# A nanobody against a putative Croceibacter lipoprotein, swap by swap

Let's begin with a phenylalanine. It sat in a surface loop of our target, a putative lipoprotein from Croceibacter, its aromatic ring surrounded by a stretch of sequence rich in asparagines.

Here is the target: MLRTYIKTILIVLGFGLSSCNSQTTEVITVVNEEEFNTLLANNSNAQLIDVRTVNEFNNGFINNAENIVYDINFKNKLEALDKTKPVMVYCKSGGRSAKASKILEAEGFKIVYDLDGGYDNYRKKAQ

And here is the starting nanobody: DVQLVESGGGLVQPGGSLRLSCAASGFTFSNYMMGWFRQAPGKEREFIGAIRQSGSRTFYAVSVKGRFTISRDNSKNTLYLQMNSLRPEDTAVYYCAAGLILSRDSSDWSYWGQGTLVTVSS

This is the structural model for those sequences.
Amino acid sequence: MLRTYIKTILIVLGFGLSSCNSQTTEVITVVNEEEFNTLLANNSNAQLIDVRTVNEFNNGFINNAENIVYDINFKNKLEALDKTKPVMVYCKSGGRSAKASKILEAEGFKIVYDLDGGYDNYRKKAQ
Amino acid sequence: DVQLVESGGGLVQPGGSLRLSCAASGFTFSNYMMGWFRQAPGKEREFIGAIRQSGSRTFYAVSVKGRFTISRDNSKNTLYLQMNSLRPEDTAVYYCAAGLILSRDSSDWSYWGQGTLVTVSS
């Protein structure tokens, strides 16, 4: 007789909790130079910040960036930025801007774009 | 094809004024920072100044600040350099440049014009 199915019940114990990955609100997105340029071209009101030192900024910077130096007081320097609008951030190679992005998220910014590879990589590819 | 074409160069006496233009084509002008450089005989190309995409902010080398004014007209795809109180040391070929990076280093700029000669002499 043909009732061998009991094994079929195995296991769906999988995790009924599928993560809601598509609805995880990712505030921070790391973008490459092409994506970064597309965002700049499509958003004339983009809030682009360079978190490098003053000396680094004075030697060259991307596009319309404003310099807001990443240091211990960084979170206190954000008053001119609109938290409801995207912020685009970069540093020299990505380390400082990754940390700055986390502070921006903690301060209530809704959309943060972090340039992968920073100014150094962007500069090479902009040639 | 991207083109930058400078014009307005010429001979001028010390203390005189001259206005340079740079006509741009082949790219979306309003998406680029624009800059002026100059090169005197036997010297490296020198940063003069730059202007943001909207024209809202300008940057100048110390040697020209207060004498030179950069402006742009995005509706005409044209960059300008107003040069006042000209001195013999301002004699150079003047180049416009377009870039996605504002830098004092000429190698960081993407597009260049052919240059226009400015001679300041008695």

Every structure and outcome I describe was predicted by computer, and none was tested at the bench. Residues are numbered sequentially along each chain, without an antibody numbering scheme.

At the start, the binder's CDR3 paired its backbone with target Phe61 and Asn63 and reached a helix carrying Tyr119, Tyr122 and Arg123. CDR1 and CDR2 met the target between Phe61 and Glu66. Each mutant was made from the best design so far, which I'll call the template.

## Arg52Ile

In CDR2, binder Arg52 formed a salt bridge with target Glu66, lay against Asn64, and hydrogen-bonded to the backbone of Asn64 and Ala65. The Arg52Ile mutant gained predicted affinity and became the template. Ile52 kept only the Asn64 packing, while binder Arg57 took over the backbone bonds. Perhaps one arginine served this spot better than two competing ones.

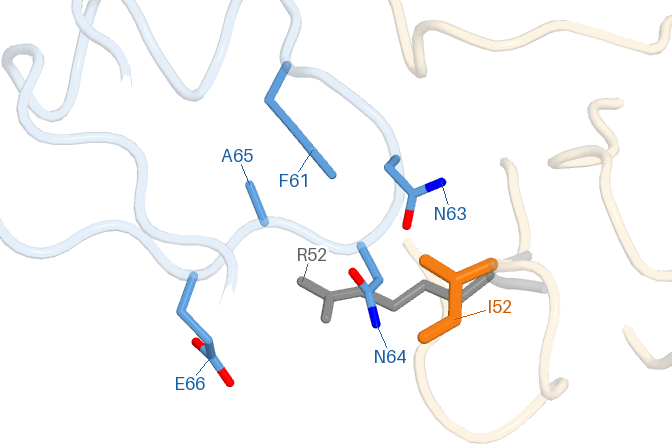
Arg52Ile near target Asn64, Ala65 and Glu66, with the old side chain gray, the new one orange and target residues blue. Throughout, dashed lines are the polar contacts of just the one model drawn; the description keeps to bonds found in a majority of the models.

## Arg57Tyr

That brings us to binder Arg57, the CDR2 residue now holding the backbone of target Asn64 and Ala65. The predicted effect of tyrosine on affinity was severely detrimental, and the template stayed. No reliable binding pose emerged. Tyrosine probably could not replace arginine's several hydrogen-bond donors, or its positive charge near target Glu66.

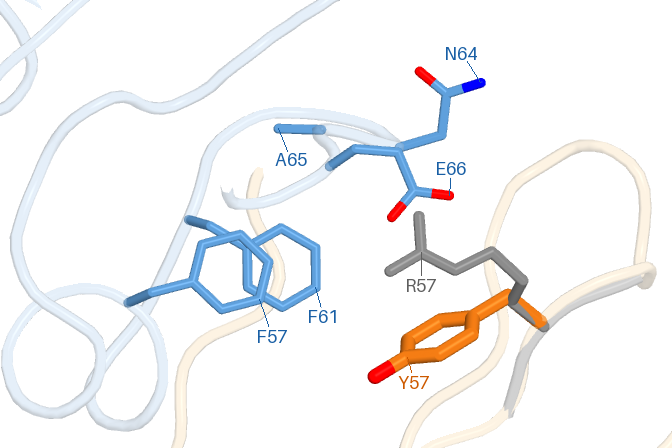
Arg57Tyr laid onto the earlier design's pose, near target Asn64, Ala65 and Glu66.

## Met33Phe

Over in CDR1, binder Met33 rested against target Asn63. Phenylalanine here seemed to hurt modelled binding badly and was dropped. The complex became too uncertain to read contacts from, but a rigid ring may not have fitted where methionine could bend.

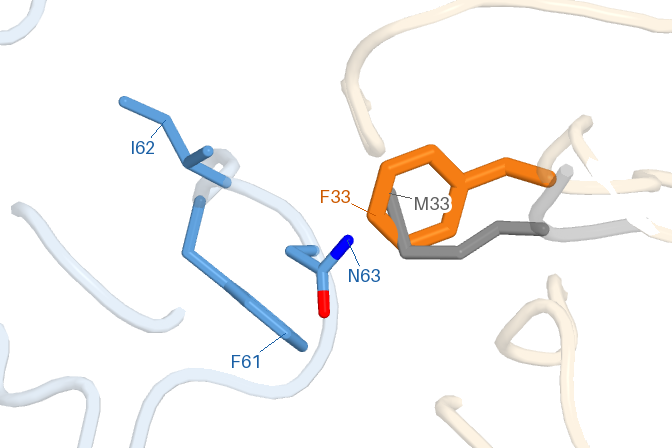
Met33Phe beside target Phe61, Ile62 and Asn63.

## Arg104Leu

Binder Arg104, in CDR3, donated a hydrogen bond to the backbone of target Asn58. The leucine mutant lost a great deal of predicted affinity and was set aside. It had no dependable placement on the target, possibly because a leucine side chain offers nothing to a backbone carbonyl.

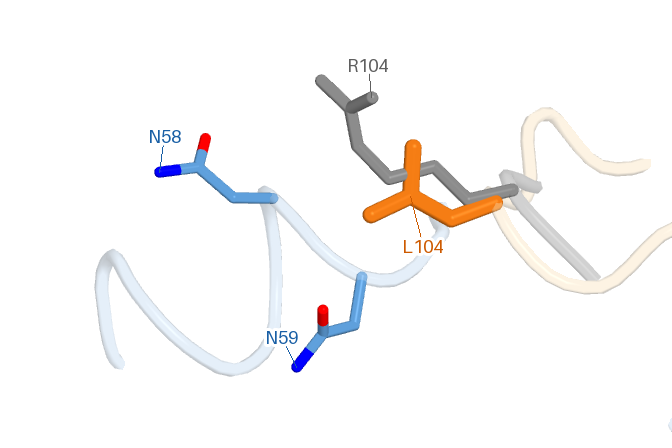
Arg104Leu beside target Asn58 and Asn59.

## Ile101Leu

Now consider binder Ile101, the CDR3 residue nestled against target Tyr119, Tyr122 and Arg123. The effect of leucine on computed affinity was detrimental, so isoleucine stayed. The mutant's pose was uncertain. Since these side chains are isomers, I suspect the position of the branch mattered.

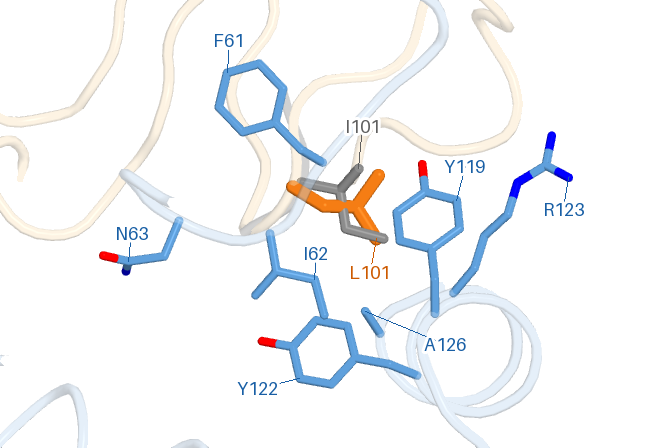
Ile101Leu among target Phe61, Tyr119, Tyr122 and Arg123.

## Ser110Phe

Further along CDR3, binder Ser110 only grazed target Ala126. The swap to phenylalanine appeared to do serious harm to predicted binding and was not kept. No convincing complex formed. So faint a contact hardly explains that, though the ring may have crowded the target or disturbed CDR3.

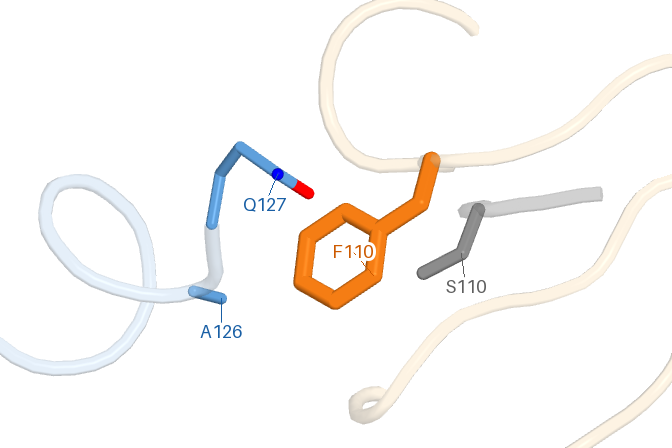
Ser110Phe near target Ala126 and Gln127.

## Asp105Asn

Binder Asp105, also in CDR3, made a salt bridge with target Arg123. The asparagine mutant roughly kept its predicted affinity, leaving the template unchanged. Asn105 had no lasting target contact, while binder Ser110 gained a hydrogen bond to the backbone of target Ala126. Either that compensated, or the bridge had contributed little.

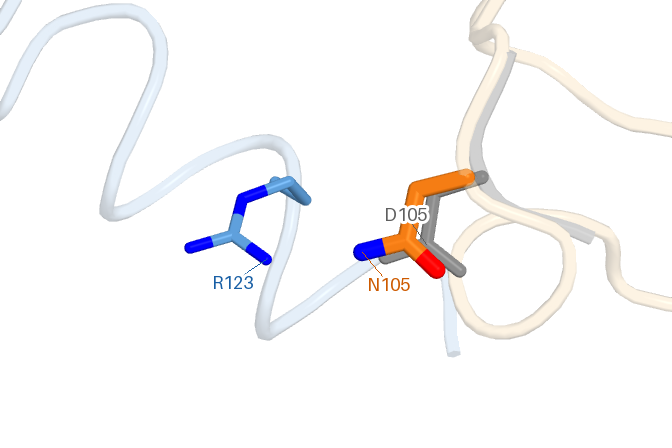
Asp105Asn beside target Arg123.

## Ile101Phe

What about an aromatic ring in place of binder Ile101, against target Tyr119, Tyr122 and Arg123? The expected effect on affinity was strongly detrimental, and the template stood. The binder could not be placed with confidence. Rings can stack with tyrosines, but there was probably too little room here.

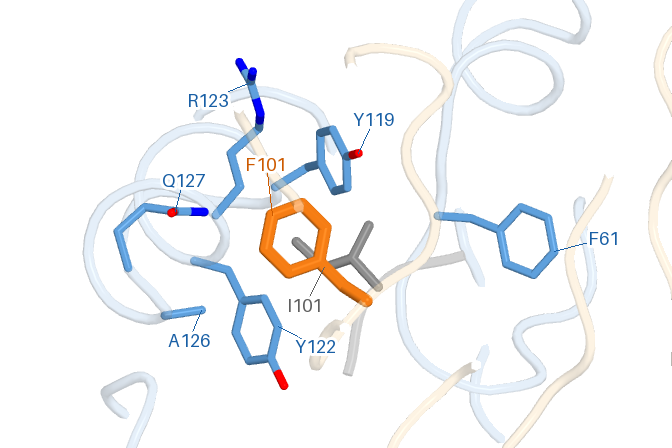
Ile101Phe among target Phe61, Tyr119, Tyr122 and Arg123.

## Ile101Trp

Tryptophan also took a turn replacing binder Ile101 against that target helix. It seemed to hurt computed binding greatly and was discarded. Again the pose was unresolved, which suggested that extra hydrophobic surface could not make up for a mismatched shape.

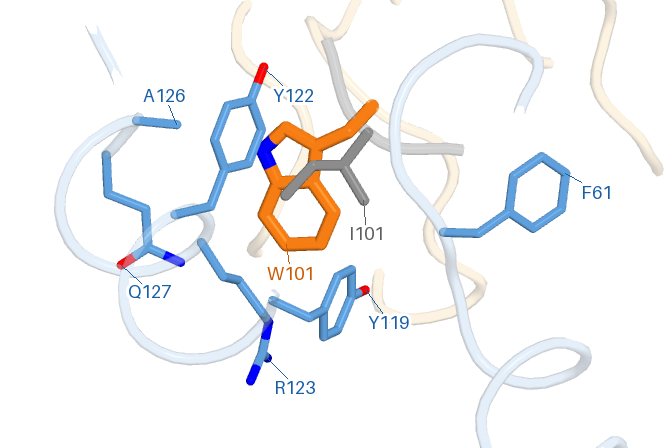
Ile101Trp among target Tyr119, Tyr122, Arg123 and Ala126.

## Asp105Lys

This swap reversed the charge of binder Asp105, the salt-bridge partner of target Arg123. The lysine mutant was predicted to keep about the same affinity, and the template remained. Lys105 sat near Arg123, positive beside positive. Taken with the asparagine result, this suggested a dispensable bridge, perhaps because binder Asp108 could also pair with that arginine.

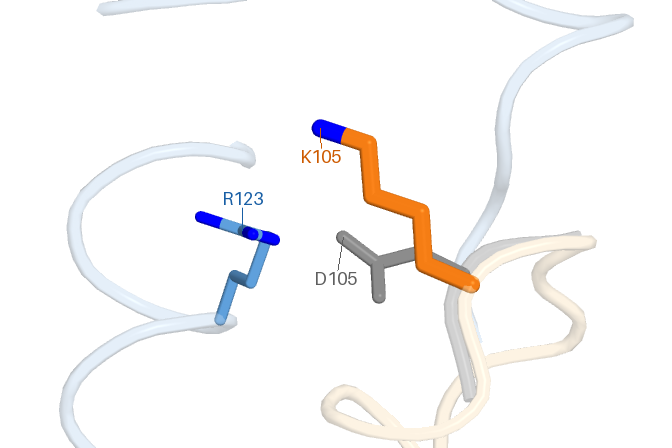
Asp105Lys beside target Arg123.

## Gln53Gly

Back in CDR2, binder Gln53 only brushed target Asn63 and Asn64. The effect of glycine on predicted affinity was highly beneficial, and this mutant became the template.

The Gly53 backbone now hydrogen-bonded to both asparagines. The backbones of binder Asn31 and Ser54 gained bonds to target Asn63 and Asn64, respectively. Binder Ile52 shifted its packing from target Asn64 to Phe61, and binder Arg57 released the Asn64 backbone. My reading is that glycine, small and flexible, let the main chain settle closer to the target.

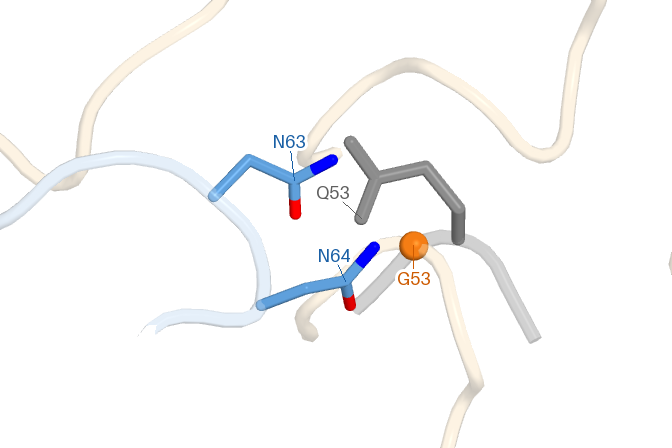
Gln53Gly beside target Asn63 and Asn64.

## Ile101Pro

In this template, binder Ile101 touched target Phe61 and Ile62 as well as Tyr119, Tyr122 and Arg123. Proline looked very damaging to modelled binding and was left behind. There was no trustworthy pose to inspect. Proline may have underfilled the site and strained the backbone pairing on either side.

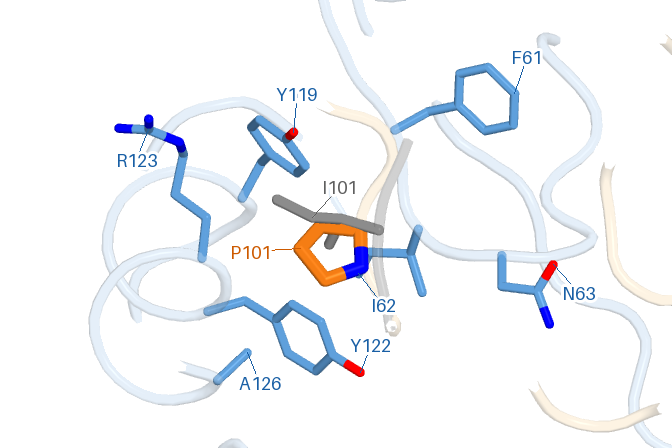
Ile101Pro among target Phe61, Ile62, Tyr119 and Tyr122.

## Met33Asn

Binder Met33 by now lay against both Phe61 and Asn63 of the target. The asparagine mutant lost predicted affinity, so methionine stayed. Asn33 still touched Asn63 and bonded to its backbone, and binder Ser103 gained a bond to the backbone of target Asn59. But position 33 no longer reached Phe61, and binder Asn31 and Gly53 lost their backbone bonds to the target. Those losses apparently outweighed the gains.

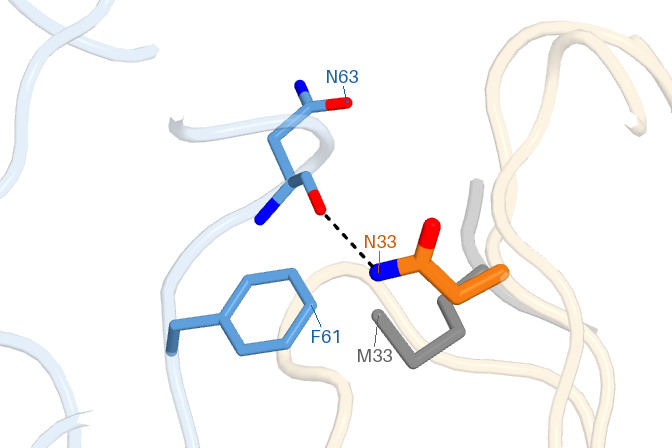
Met33Asn beside target Phe61 and Asn63.

## Leu102Tyr

In CDR3, binder Leu102 leaned on target Phe61 and paired with it backbone to backbone. Tyrosine seemed to help predicted binding and was carried into the template. Tyr102 made the same contacts, so they don't explain the gain, although an aromatic ring may have suited Phe61 better.

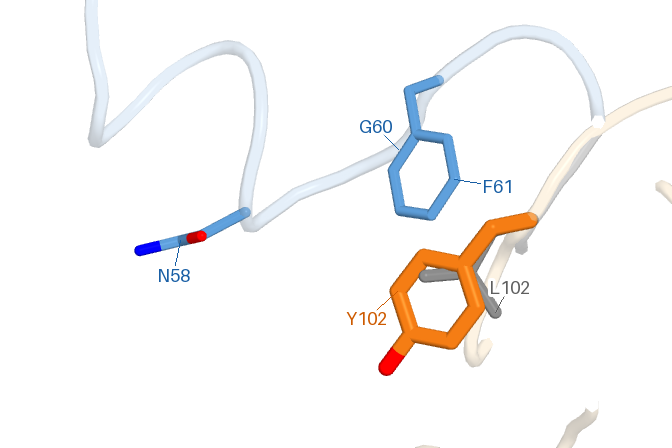
Leu102Tyr near target Asn58, Gly60 and Phe61.

## Ile101Asp

Here a charge replaced binder Ile101, amid target Phe61, Ile62, Tyr119, Tyr122 and Arg123. The computed effect on affinity was heavily detrimental, and isoleucine was retained. Asp101 held only Tyr119, through packing and a hydrogen bond. Binder Tyr102 gained contact with target Gly60 and a backbone bond to Tyr119. However, binder Asp105 lost its bridge to Arg123, and binder Asp108 lost its packing there and its bond to target Gln127. Burying a carboxylate in this largely hydrophobic site was probably costly.

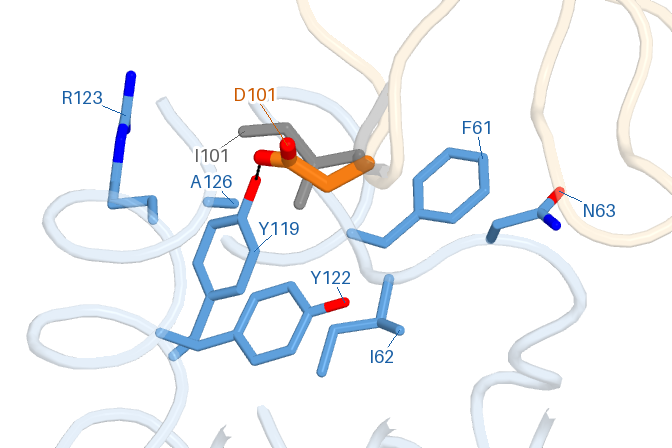
Ile101Asp among target Phe61, Tyr119, Tyr122 and Arg123.

## Arg52Ile+Gln53Gly+Leu102Tyr

The top-ranked design combined these three swaps, and its predicted binding was far better than the starting nanobody's, with a confidently modelled interface.

Here is its sequence: DVQLVESGGGLVQPGGSLRLSCAASGFTFSNYMMGWFRQAPGKEREFIGAIIGSGSRTFYAVSVKGRFTISRDNSKNTLYLQMNSLRPEDTAVYYCAAGLIYSRDSSDWSYWGQGTLVTVSS

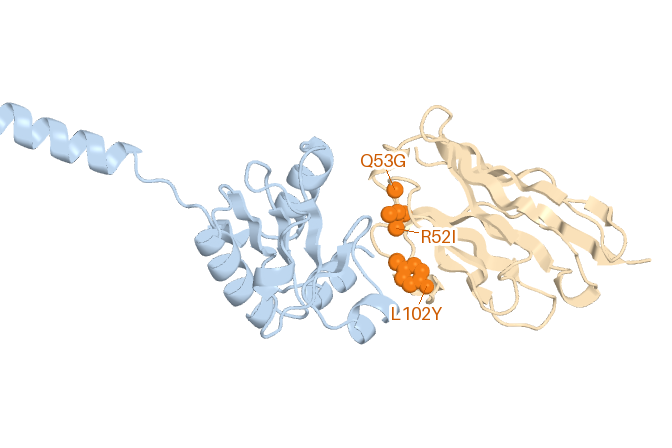
The whole final complex, target pale blue and binder pale orange, with Arg52Ile+Gln53Gly+Leu102Tyr marked by orange spheres.

So what did this target want from a binder? The predictions favored isoleucine at binder position 101, between the target's loop and helix, over every replacement tried. Around target Phe61 they favored hydrophobic and aromatic company, supplied by binder Met33, Ile52 and Tyr102, alongside the unvaried Phe59.

They also favored a close backbone approach, with binder Leu100 and Tyr102 pairing with the target loop and Gly53 meeting its asparagines. Arginine was preferred at binder positions 57 and 104, though each faced only one alternative and Arg104 showed no steady contact in the final complex. Charge at position 105 mattered little.

The things to avoid, by these predictions, were bulky rings at binder positions 33, 57, 101 and 110, proline or aspartate at 101, and polar swaps that bought a hydrogen bond at the price of packing against target Phe61.